Changing a nanobody one round at a time against an anti-sigma factor antagonist

The target is an anti-sigma factor antagonist from Actinokineospora, and the binder is a nanobody.

Target sequence: MPGAGIDVSSEETSSHLIARFAGELDLATAPVARAALDDAVRAVGGRHLVVDLTGLTFLGSPGLGLLVNAWGRCAGGGAPFTVVAPPGGAPHRVLEVTGLIGSITVVEGVWEVVGSEAIDPPGQ

Starting nanobody: QVQLQESGGGLVQAGGSLRLSCAASGSISSLDIMTWYRQAPGKQREWVATMLSGGKTPYASSVEGRFTLSRDNAKNTVYLQMNSLKPEDTAVYYCNLFQLDDEYWGQGTQVTVSS

Predicted starting complex, target first:
Amino acid sequence: MPGAGIDVSSEETSSHLIARFAGELDLATAPVARAALDDAVRAVGGRHLVVDLTGLTFLGSPGLGLLVNAWGRCAGGGAPFTVVAPPGGAPHRVLEVTGLIGSITVVEGVWEVVGSEAIDPPGQ
Amino acid sequence: QVQLQESGGGLVQAGGSLRLSCAASGSISSLDIMTWYRQAPGKQREWVATMLSGGKTPYASSVEGRFTLSRDNAKNTVYLQMNSLKPEDTAVYYCNLFQLDDEYWGQGTQVTVSS
Repeated sequence: MPGAGIDVSSEETSSHLIARFAGELDLATAPVARAALDDAVRAVGGRHLVVDLTGLTFLGSPGLGLLVNAWGRCAGGGAPFTVVAPPGGAPHRVLEVTGLIGSITVVEGVWEVVGSEAIDPPGQ
Repeated sequence: QVQLQESGGGLVQAGGSLRLSCAASGSISSLDIMTWYRQAPGKQREWVATMLSGGKTPYASSVEGRFTLSRDNAKNTVYLQMNSLKPEDTAVYYCNLFQLDDEYWGQGTQVTVSS
């Protein structure tokens, strides 16, 4: 469902599921983001869920709650959970001021998470 | 529909303790995500602690070592034990519950820590 202010997509590997969000995540777009995150958590199957917020220009309180929910569900399923939020972006600032950045794993780019899988295909 | 009711807030001297309760009107399972947030006047809402699915309980660095989450399944209640309180802990504390994709909030309980 194309959102009026948010675009969502996903990408999978054998070790990761990457859910990407671009645009604004606020009260109006939260239903689209919620559905995408629910699908990602259901599909991840113990793999590493990567929530890529690089394309977000706004992250409101409804979006923060969705991230905490996905994080909590992944912990129960044994799936590692990482948020991509480059410094200087709006989502990074929100994660800082709300205090989550020290507890949720936050990295600057997807390469910090998926690069090791790309190096290691044979013998795994 | 689940309703959440916070209680246990109040006025306390610095160094004191309070225990907040978040009682749910329905059953809470190990798959549910319970979170405490707080908001001081004029500030952004701050994450305090989450009970993750599977039982781990991460805390914000500002409260780690002083606050403890626990739950009582028979009462469908989550507790936030707050020790060694500081004036900086003064805020309205909100309980949040996600059951699957349904999100519920309590009305909040005021905690005031005087120096």

Every structure here is a computer model, and every binding effect is a prediction from scoring those modelled interfaces, not a measurement. Residues are numbered sequentially along each chain.

1. Problem: The starting design is the first incumbent. Leucine goes in place of Thr50 and asparagine in place of Tyr59, both in CDR2. Thr50 makes only light contact with the target's Val68 and Trp71, while the backbone of Tyr59 hydrogen-bonds to the target's Ser103. Do these two changes make the binder stick better to the target?
Solution: No, binding is predicted to be much worse, and the incumbent stays. The model finds no placement for this variant that it trusts, so there are no new contacts to read. Asparagine is smaller than tyrosine and lacks its aromatic ring, which may matter, but the round can't say which change does the harm.

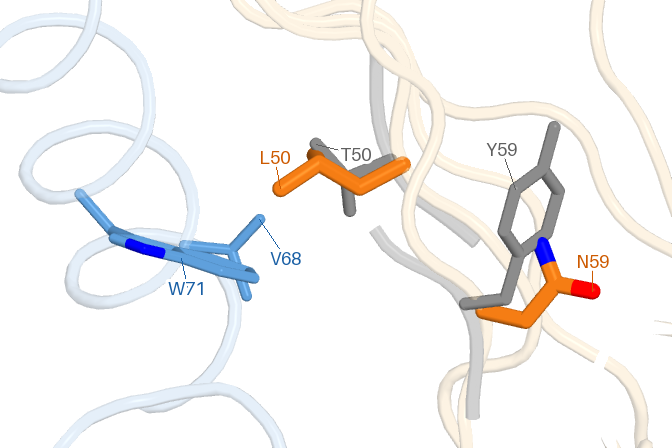
Leucine in place of Thr50 and asparagine in place of Tyr59, laid onto the earlier design's pose, with the old side chains in gray, the new ones in orange and the target's Val68 and Trp71 in blue. In every panel, a dashed line is a polar contact in that particular model; some don't hold up in repeat predictions, and the text doesn't count them.

2. Problem: Two neighbours in CDR2 change together: asparagine in place of Leu52 and arginine in place of Ser53. Leu52 rests against the target's Trp71, Gly72 and Ala75. Ser53 pairs backbone to backbone with the target's Gly72 and Gly76. Does this leave binding intact?
Solution: No, the computed ranking falls a long way, and the incumbent stays. Again the model can't settle on a reliable pose. One plausible reason is that asparagine is polar where leucine offered a greasy surface to Trp71. The arginine also puts a positive charge near the target's Arg73, so either change could be responsible.

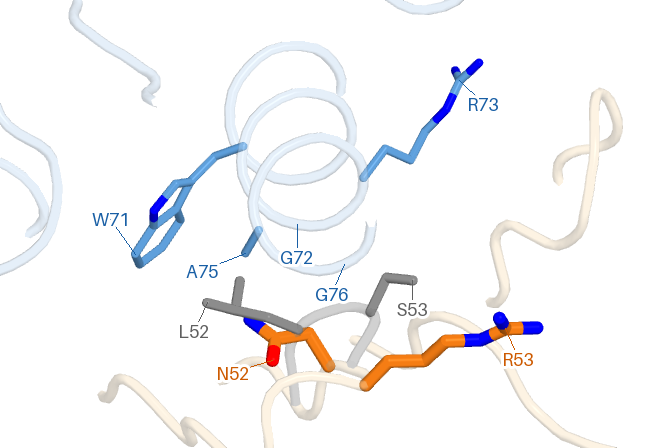
Asparagine in place of Leu52 and arginine in place of Ser53, with the target's Trp71, Gly72, Arg73, Ala75 and Gly76.

3. Problem: Phenylalanine goes in at two places, replacing Gly54 in CDR2 and Leu100 in CDR3. Gly54 has no side chain and only grazes the target's Gly76. Leu100 lies loosely near the target's Asn69 and Arg73. Does the pair of changes disrupt the binder's association with the target?
Solution: Yes, association is predicted to be strongly disrupted, and the incumbent stays. No dependable pose comes out of the modelling, so the fate of either ring is unknown. Phenylalanine is far bulkier than glycine, and crowding at 54 is a reasonable suspicion, but the two changes are not separated here.

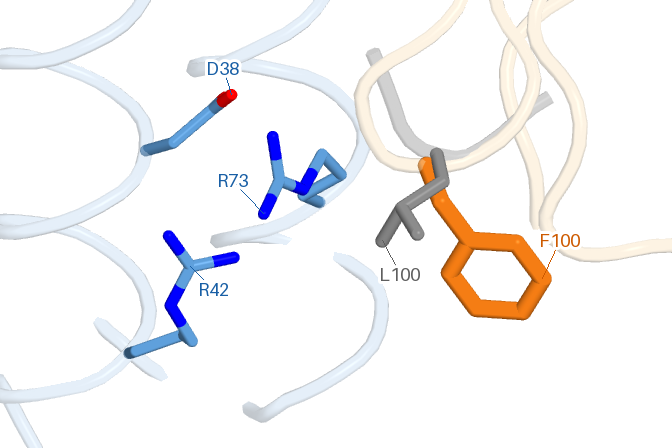
Phenylalanine in place of Leu100, with the target's Asp38, Arg42 and Arg73.

4. Problem: Arginine replaces Leu52 in CDR2, and leucine replaces Phe98 in CDR3. Leu52 lies against the target's Trp71, Gly72 and Ala75. Phe98 sits over the target's Gly65, Leu66 and Asn69. Would this combination make the binder hold the target better?
Solution: No, it is predicted to bind much worse, and the incumbent stays. The model has no trustworthy placement to offer. Both changes touch greasy contacts: one swaps leucine for a charged side chain, and the other gives up an aromatic ring for something smaller. Either loss might be enough, and the round doesn't tell them apart.

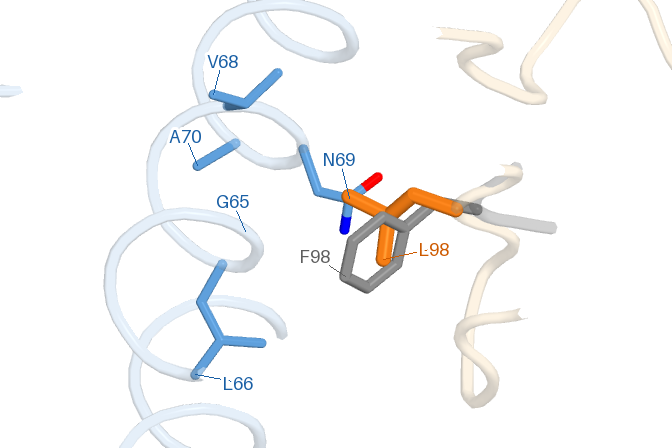
Leucine in place of Phe98, laid onto the earlier design's pose, with the target's Gly65, Leu66, Val68, Asn69 and Ala70.

5. Problem: Two adjacent CDR3 residues change: glutamate in place of Leu100 and asparagine in place of Asp101. Leu100 has only loose contact with the target's Asn69 and Arg73. Asp101 touches the target's Arg34 and Asp38 and forms a salt bridge with Arg73, but its negative charge also sits close to that of Asp38. Is binding left intact?
Solution: Yes, and by prediction it improves greatly, so both changes are carried into the new incumbent. Asn101 still touches Arg34 and Asp38, and now hydrogen-bonds to Asp38 and Arg73. The backbone of Glu100 hydrogen-bonds to Asn69. A likely reason is that neutral asparagine removes the clash of like charges with Asp38, though glutamate may share the credit.

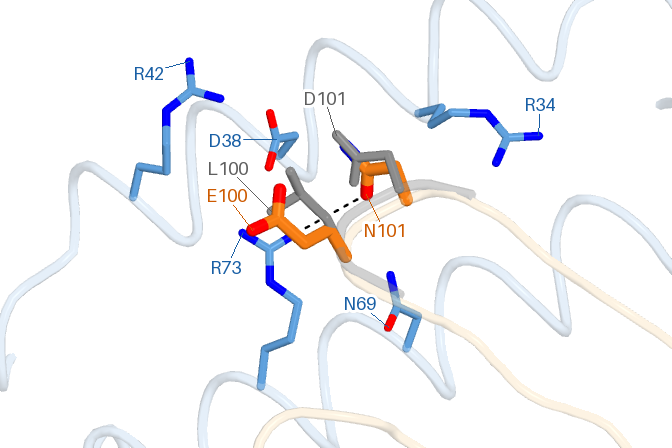
Asparagine in place of Asp101 and glutamate in place of Leu100, with the target's Arg34, Asp38, Arg42, Asn69 and Arg73.

6. Problem: Back in CDR2, aspartate replaces Ser53 and proline replaces Gly54. Ser53 holds its backbone pairing with the target's Gly72 and Gly76, and Gly54 lightly touches Gly76. Do these changes disrupt the binder's association with the target?
Solution: Yes, the modelled association suffers badly, and the incumbent stays. The nanobody now docks in a different pose, where Asp53 has no lasting contact with the target and Pro54 only brushes Arg73. The backbone pairing at 53 is gone. Proline's ring makes the backbone stiffer than glycine does, which may contribute, but the aspartate could equally be at fault.

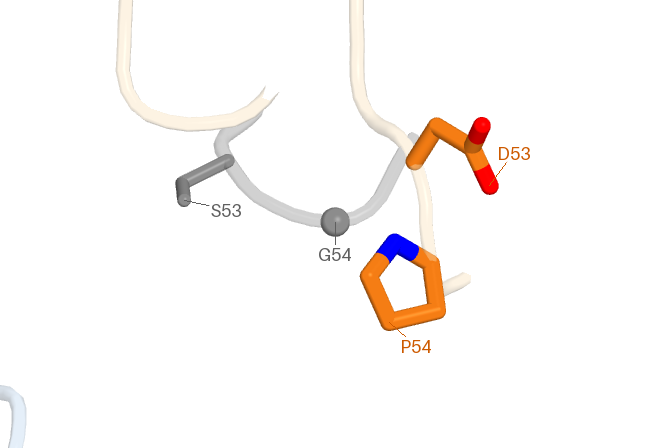
Aspartate in place of Ser53 and proline in place of Gly54, with the old binder laid onto the new pose and no target residue close enough to be drawn.

7. Problem: A single change this time: threonine in place of Gly54 in CDR2, where the glycine just reaches the target's Gly76. Does the added side chain make the binder stick better?
Solution: No, binding is predicted to be much worse, and the incumbent stays. Thr54 gains little, with slight contact to the target's Ala75 and Gly76. Meanwhile, Ser53 loses its backbone hydrogen bonds with Gly72 and Gly76, and Asn101 loses its hydrogen bond to Arg73. The likely reading is that a faint new contact doesn't pay for the hydrogen bonds lost around it.

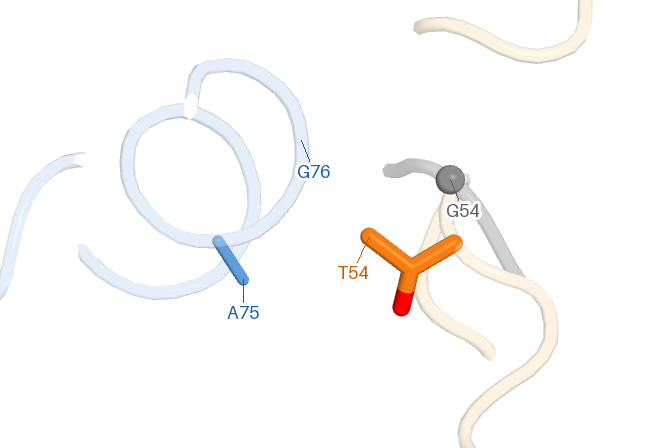
Threonine in place of Gly54, with the target's Ala75 and Gly76.

8. Problem: Leucine goes in at two sites, replacing Gly54 in CDR2 and Phe98 in CDR3. Gly54 makes slight contact with the target's Gly76, and Phe98 covers Gly65, Leu66 and Asn69. Does binding survive intact?
Solution: No, it is impaired, and by a wide margin in the predictions. The incumbent stays. The binder shifts to another pose, with Leu54 against the target's Pro62 and Leu98 against Val94 and Val97. These are greasy side chains meeting greasy side chains, which is sensible chemistry in itself. Perhaps they draw the nanobody to a poorer site, but the contacts alone don't prove it.

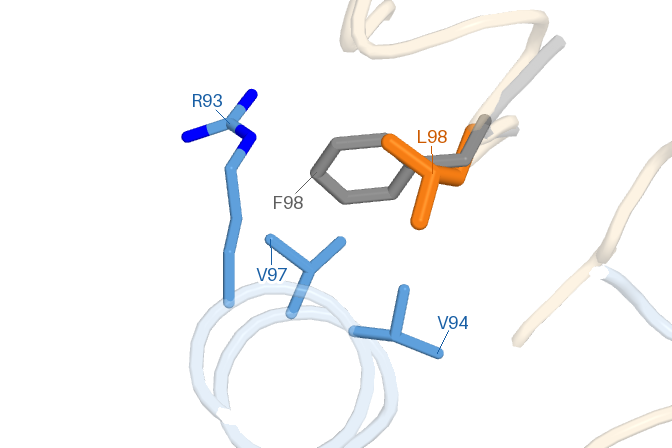
Leucine in place of Phe98, with the old binder laid onto the new pose and the target's Arg93, Val94 and Val97.

9. Problem: Isoleucine replaces Pro58 in CDR2, and glycine replaces Glu100 in CDR3. Pro58 lies on the target's Trp71, and the backbone of Glu100 hydrogen-bonds to Asn69. Does this pair disrupt association with the target?
Solution: Yes, the expected loss is large, and the incumbent stays. Oddly, both sites keep their own contacts: Ile58 still lies on Trp71, and the backbone of Gly100 still bonds to Asn69. The losses are elsewhere, in a backbone hydrogen bond from Ser53 to Gly76 and the one from Asn101 to Arg73. Why these changes should cost those bonds is not clear from the contacts.

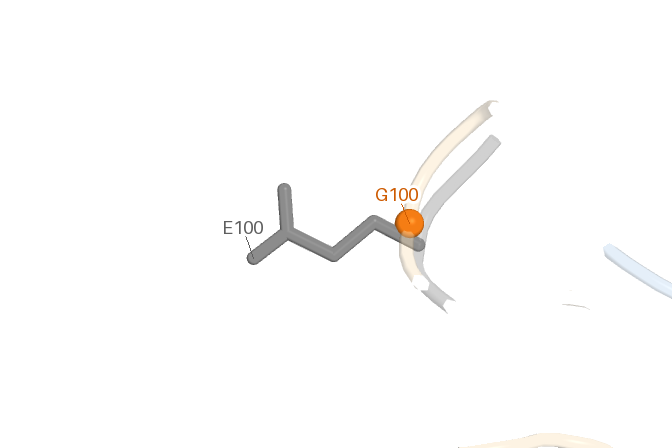
Glycine in place of Glu100, with no target residue close enough to be drawn.

10. Problem: CDR2 takes arginine in place of Leu52 and alanine in place of Ser53. Leu52 presses on the target's Trp71, Gly72 and Ala75, and Ser53 pairs through its backbone with Gly72 and Gly76. Is the binder any better at gripping the target this way?
Solution: No, the prediction is for much weaker binding, and the incumbent stays. The modelling gives no pose worth reading. Alanine still has a backbone that could pair as serine's does, so the arginine, charged where leucine was greasy, is perhaps the likelier culprit. That remains a guess, since the two changes arrive together.

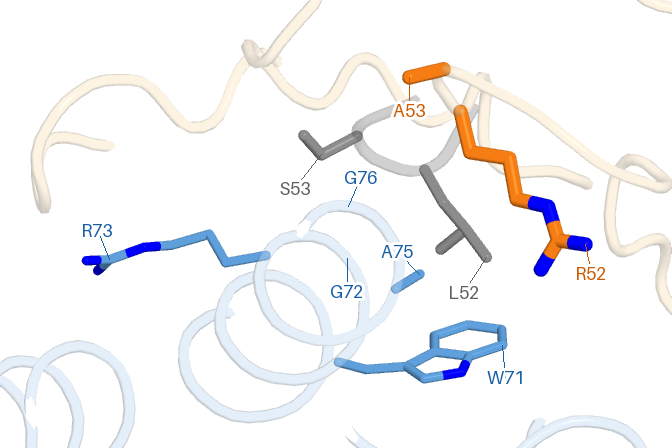
Arginine in place of Leu52 and alanine in place of Ser53, laid onto the earlier design's pose, with the target's Trp71, Gly72, Arg73, Ala75 and Gly76.

11. Problem: One change in CDR2: arginine in place of Tyr59, whose backbone hydrogen-bonds to the target's Ser103. Does it leave binding intact?
Solution: No, binding is predicted to be worse, though the drop is smaller than in the rounds before that lost ground. The incumbent stays. Arg59 loses the hydrogen bond and keeps only a faint touch on Ser103. Because the backbone made that bond, the new side chain must act indirectly, and the contacts don't show how.

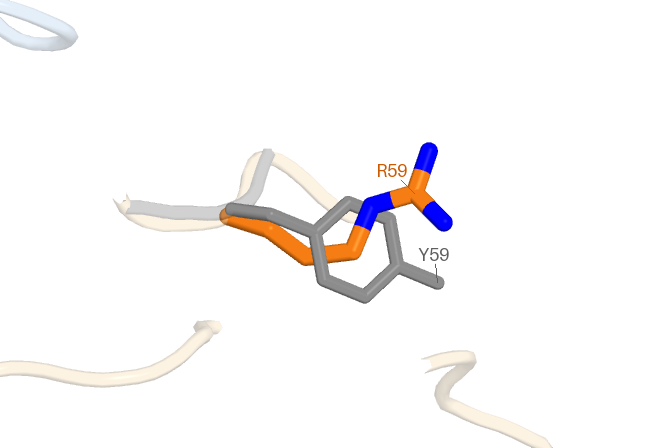
Arginine in place of Tyr59, with no target residue close enough to be drawn.

12. Problem: Two acidic residues go in: aspartate in place of Thr35 in CDR1 and glutamate in place of Pro58 in CDR2. Thr35 only just reaches the target's Val68, and Pro58 lies on Trp71. Do these changes disrupt the association?
Solution: Yes, severely, according to the predictions, and the incumbent stays. No pose emerges with any certainty. Both new side chains carry a negative charge into places facing greasy target residues, Val68 and Trp71, which offer such a charge little in return. That is a plausible cause, but the round can't divide the blame.

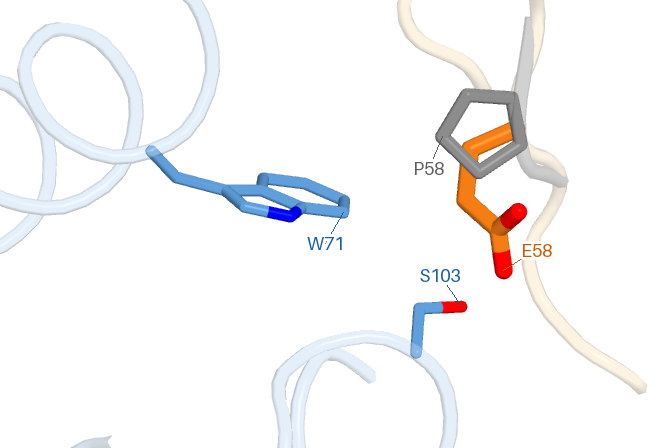
Glutamate in place of Pro58, laid onto the earlier design's pose, with the target's Trp71 and Ser103.

13. Problem: Tyrosine replaces Ser53 in CDR2 while serine replaces Phe98 in CDR3. Ser53 is the residue paired by backbone with the target's Gly72 and Gly76, and Phe98 covers Gly65, Leu66 and Asn69. Does this exchange make the binder stick better?
Solution: No, the computed binding is much worse, and the incumbent stays. The model can't place the variant reliably. Serine is small and polar, so it can't replace the greasy aromatic surface of Phe98, and tyrosine brings bulk to 53. Both are candidate reasons, and this round leaves them tangled.

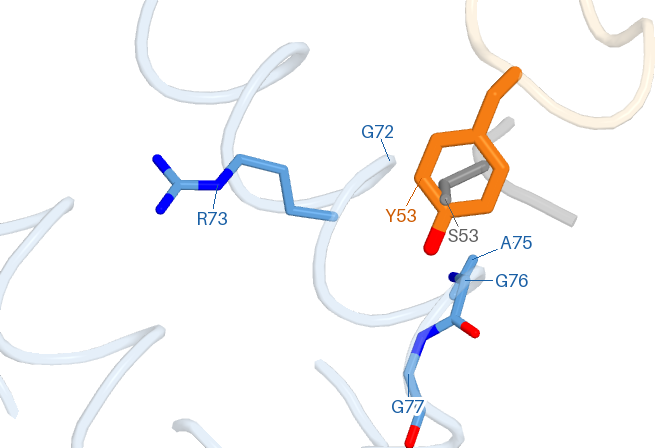
Tyrosine in place of Ser53, with the target's Gly72, Arg73, Ala75, Gly76 and Gly77.

14. Problem: Tryptophan alone replaces Leu52 in CDR2. The leucine sits against the target's Trp71, Gly72 and Ala75. Does the larger greasy side chain leave binding intact?
Solution: No, it is predicted to impair binding heavily, and the incumbent stays. The nanobody takes up a different pose in which Trp52 lies against the target's Asn69 and Arg73, and the leucine's old contacts are lost. Tryptophan is much larger than leucine, so it probably doesn't fit the same space. A greasy character alone doesn't seem to be enough here.

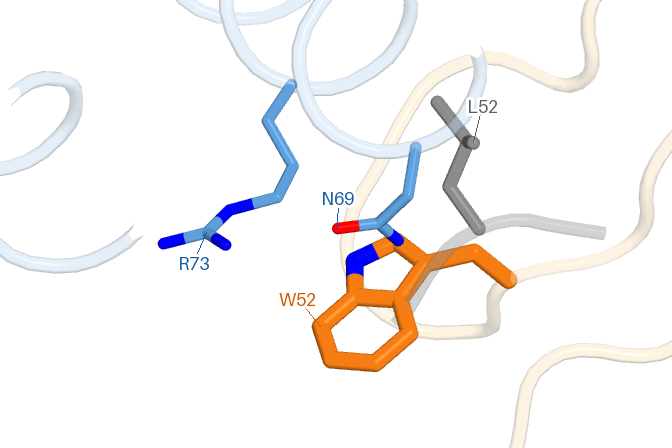
Tryptophan in place of Leu52, with the old binder laid onto the new pose and the target's Asn69 and Arg73.

15. Problem: Serine replaces Phe98 in CDR3, this time with no other change. The phenylalanine rests on the target's Gly65, Leu66 and Asn69. Is association disrupted?
Solution: Yes, and the predicted drop is large, so the incumbent stays. The pose is lost along with the ring. Serine offers neither the size nor the greasy surface of phenylalanine, which is the likely reason. This also sheds light on round 13, since the serine at 98 is enough by itself to produce a failure of that kind.

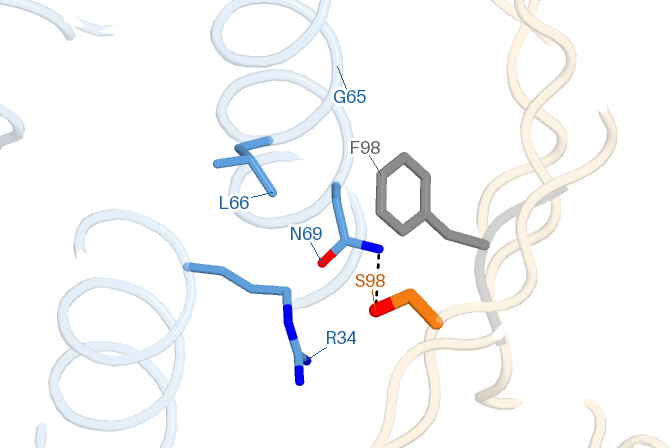
Serine in place of Phe98, with the target's Arg34, Gly65, Leu66 and Asn69.

16. Problem: Asparagine replaces Gly54 in CDR2, a single change at a site that only skims the target's Gly76. Does it make the binder stick better?
Solution: Yes, it is predicted to improve binding, and Asn54 joins the incumbent. The new side chain rests on the target's Ala75. Next door, the side chain of Ser53 now hydrogen-bonds to the backbone of Gly72, Arg73 and Gly76, while its backbone pairing with Gly76 is given up. A small polar side chain seems to suit this spot, with much of the gain perhaps coming through Ser53.

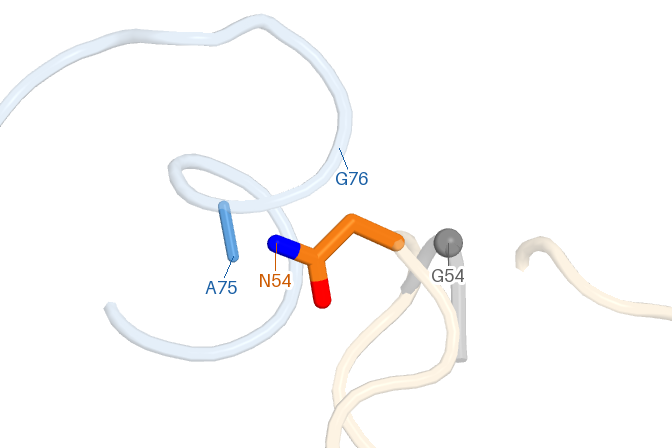
Asparagine in place of Gly54, with the target's Ala75 and Gly76.

17. Problem: Tyrosine replaces Pro58 in CDR2, and aspartate returns in place of Asn101 in CDR3. Pro58 lies on the target's Trp71. Asn101 touches Arg34 and Asp38 and hydrogen-bonds to Asp38. Is binding left intact?
Solution: No, it is badly impaired in the predictions, and the incumbent stays. There is no settled pose to inspect. Aspartate restores the negative charge beside the target's Asp38, and like charges repel, which fits the gain seen when that charge was removed in round 5. The tyrosine may be just as much to blame.

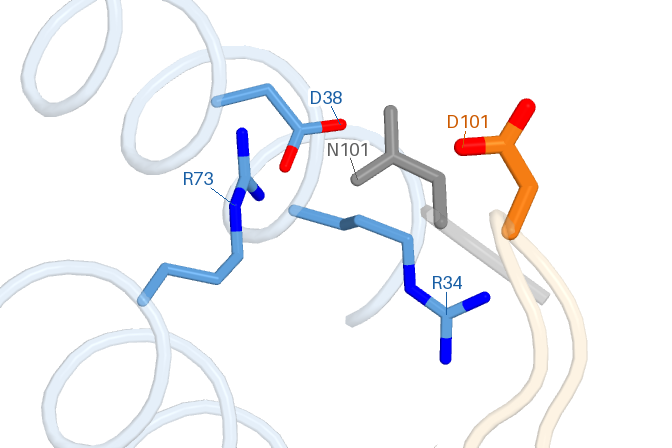
Aspartate in place of Asn101, with the target's Arg34, Asp38 and Arg73.

18. Problem: Two CDR3 changes come together: tryptophan in place of Phe98 and aspartate in place of Glu100. Phe98 covers the target's Gly65, Leu66 and Asn69, and the backbone of Glu100 hydrogen-bonds to Asn69. Do they disrupt the association?
Solution: No, association is predicted to be promoted, and both changes enter the incumbent. Trp98 keeps all the phenylalanine's contacts, adds Arg34, and hydrogen-bonds through its side chain to the backbone of Gly65. Asp100 has no steady contact, but the binder's unchanged Asp102 gains a salt bridge with Arg34. The larger aromatic ring looks like the main reason, although aspartate's share is untested.

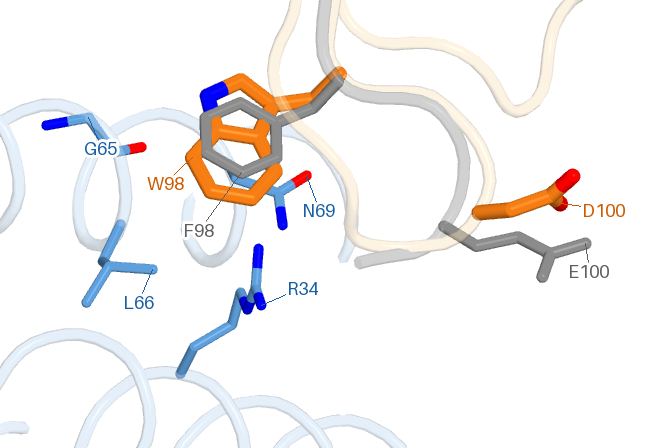
Tryptophan in place of Phe98 and aspartate in place of Glu100, with the target's Arg34, Gly65, Leu66 and Asn69.

19. Problem: Leucine replaces Pro58 and glutamine replaces Tyr59, side by side in CDR2. Pro58 lies on the target's Trp71, and Tyr59 now has only slight contact with Ser103. Would the binder hold on better with these?
Solution: No, binding is predicted to be far worse, and the incumbent stays. The model reaches no firm pose. Leucine is greasy, as proline is, so polarity can't explain a problem at 58. Glutamine lacks tyrosine's aromatic ring, which may count at 59, but the contacts leave the cause open.

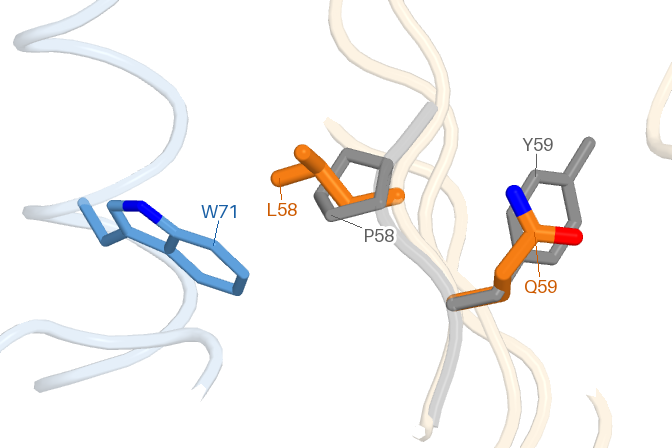
Leucine in place of Pro58 and glutamine in place of Tyr59, laid onto the earlier design's pose, with the target's Trp71.

The last incumbent is the overall best. It differs from the start by Asn54, Trp98, Asp100 and Asn101, and is predicted to bind far better.

Final nanobody: QVQLQESGGGLVQAGGSLRLSCAASGSISSLDIMTWYRQAPGKQREWVATMLSNGKTPYASSVEGRFTLSRDNAKNTVYLQMNSLKPEDTAVYYCNLWQDNDEYWGQGTQVTVSS

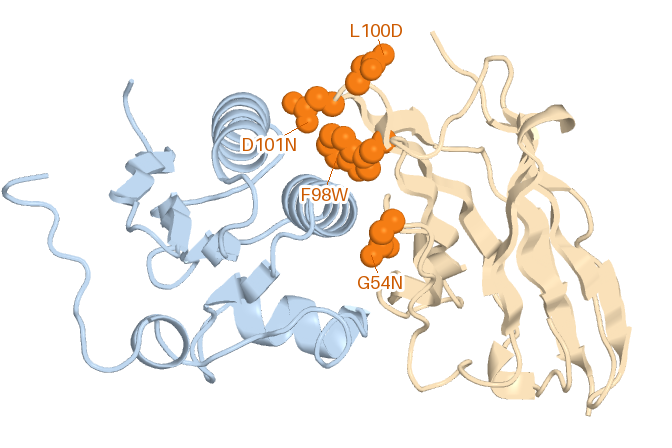
The whole final complex, with the target in pale blue, the binder in pale orange and the side chains that differ from the start as orange spheres.

What this target wants from a binder

The predictions favor a nanobody that combines a snug greasy contact, a well-kept set of hydrogen bonds and a large aromatic ring. In CDR2, Leu52 meets the target's Trp71, Gly72 and Ala75. Tryptophan fails there alone, and asparagine and arginine fail in pairs, so a greasy side chain of leucine's size looks best. Ser53 is worth keeping for its hydrogen bonds to the stretch from Gly72 to Gly76; every replacement fails, though always alongside another change. At 54, asparagine helps and threonine hurts, while phenylalanine, proline and leucine appear only in losing pairs. Pro58 on Trp71 is also best left alone, though no change there is tested singly. Tyr59 is preferred over arginine, for reasons the contacts leave unclear.

In CDR3, position 98 wants a large aromatic side chain over Gly65, Leu66 and Asn69. Serine fails alone, leucine fails in pairs, and tryptophan appears in a winning one. Position 101 favors neutral, polar asparagine beside the target's Asp38 and Arg73, and a negative charge there is best avoided. Asp102 is well placed to pair with Arg34. Position 100 remains open, because its side chain shows no clear role. Ile33 and Trp47 also line the final interface, against Gly72 and Arg73 and against Trp71, Leu100 and Ser103 respectively, but neither is ever changed, so their importance is inferred from contacts alone.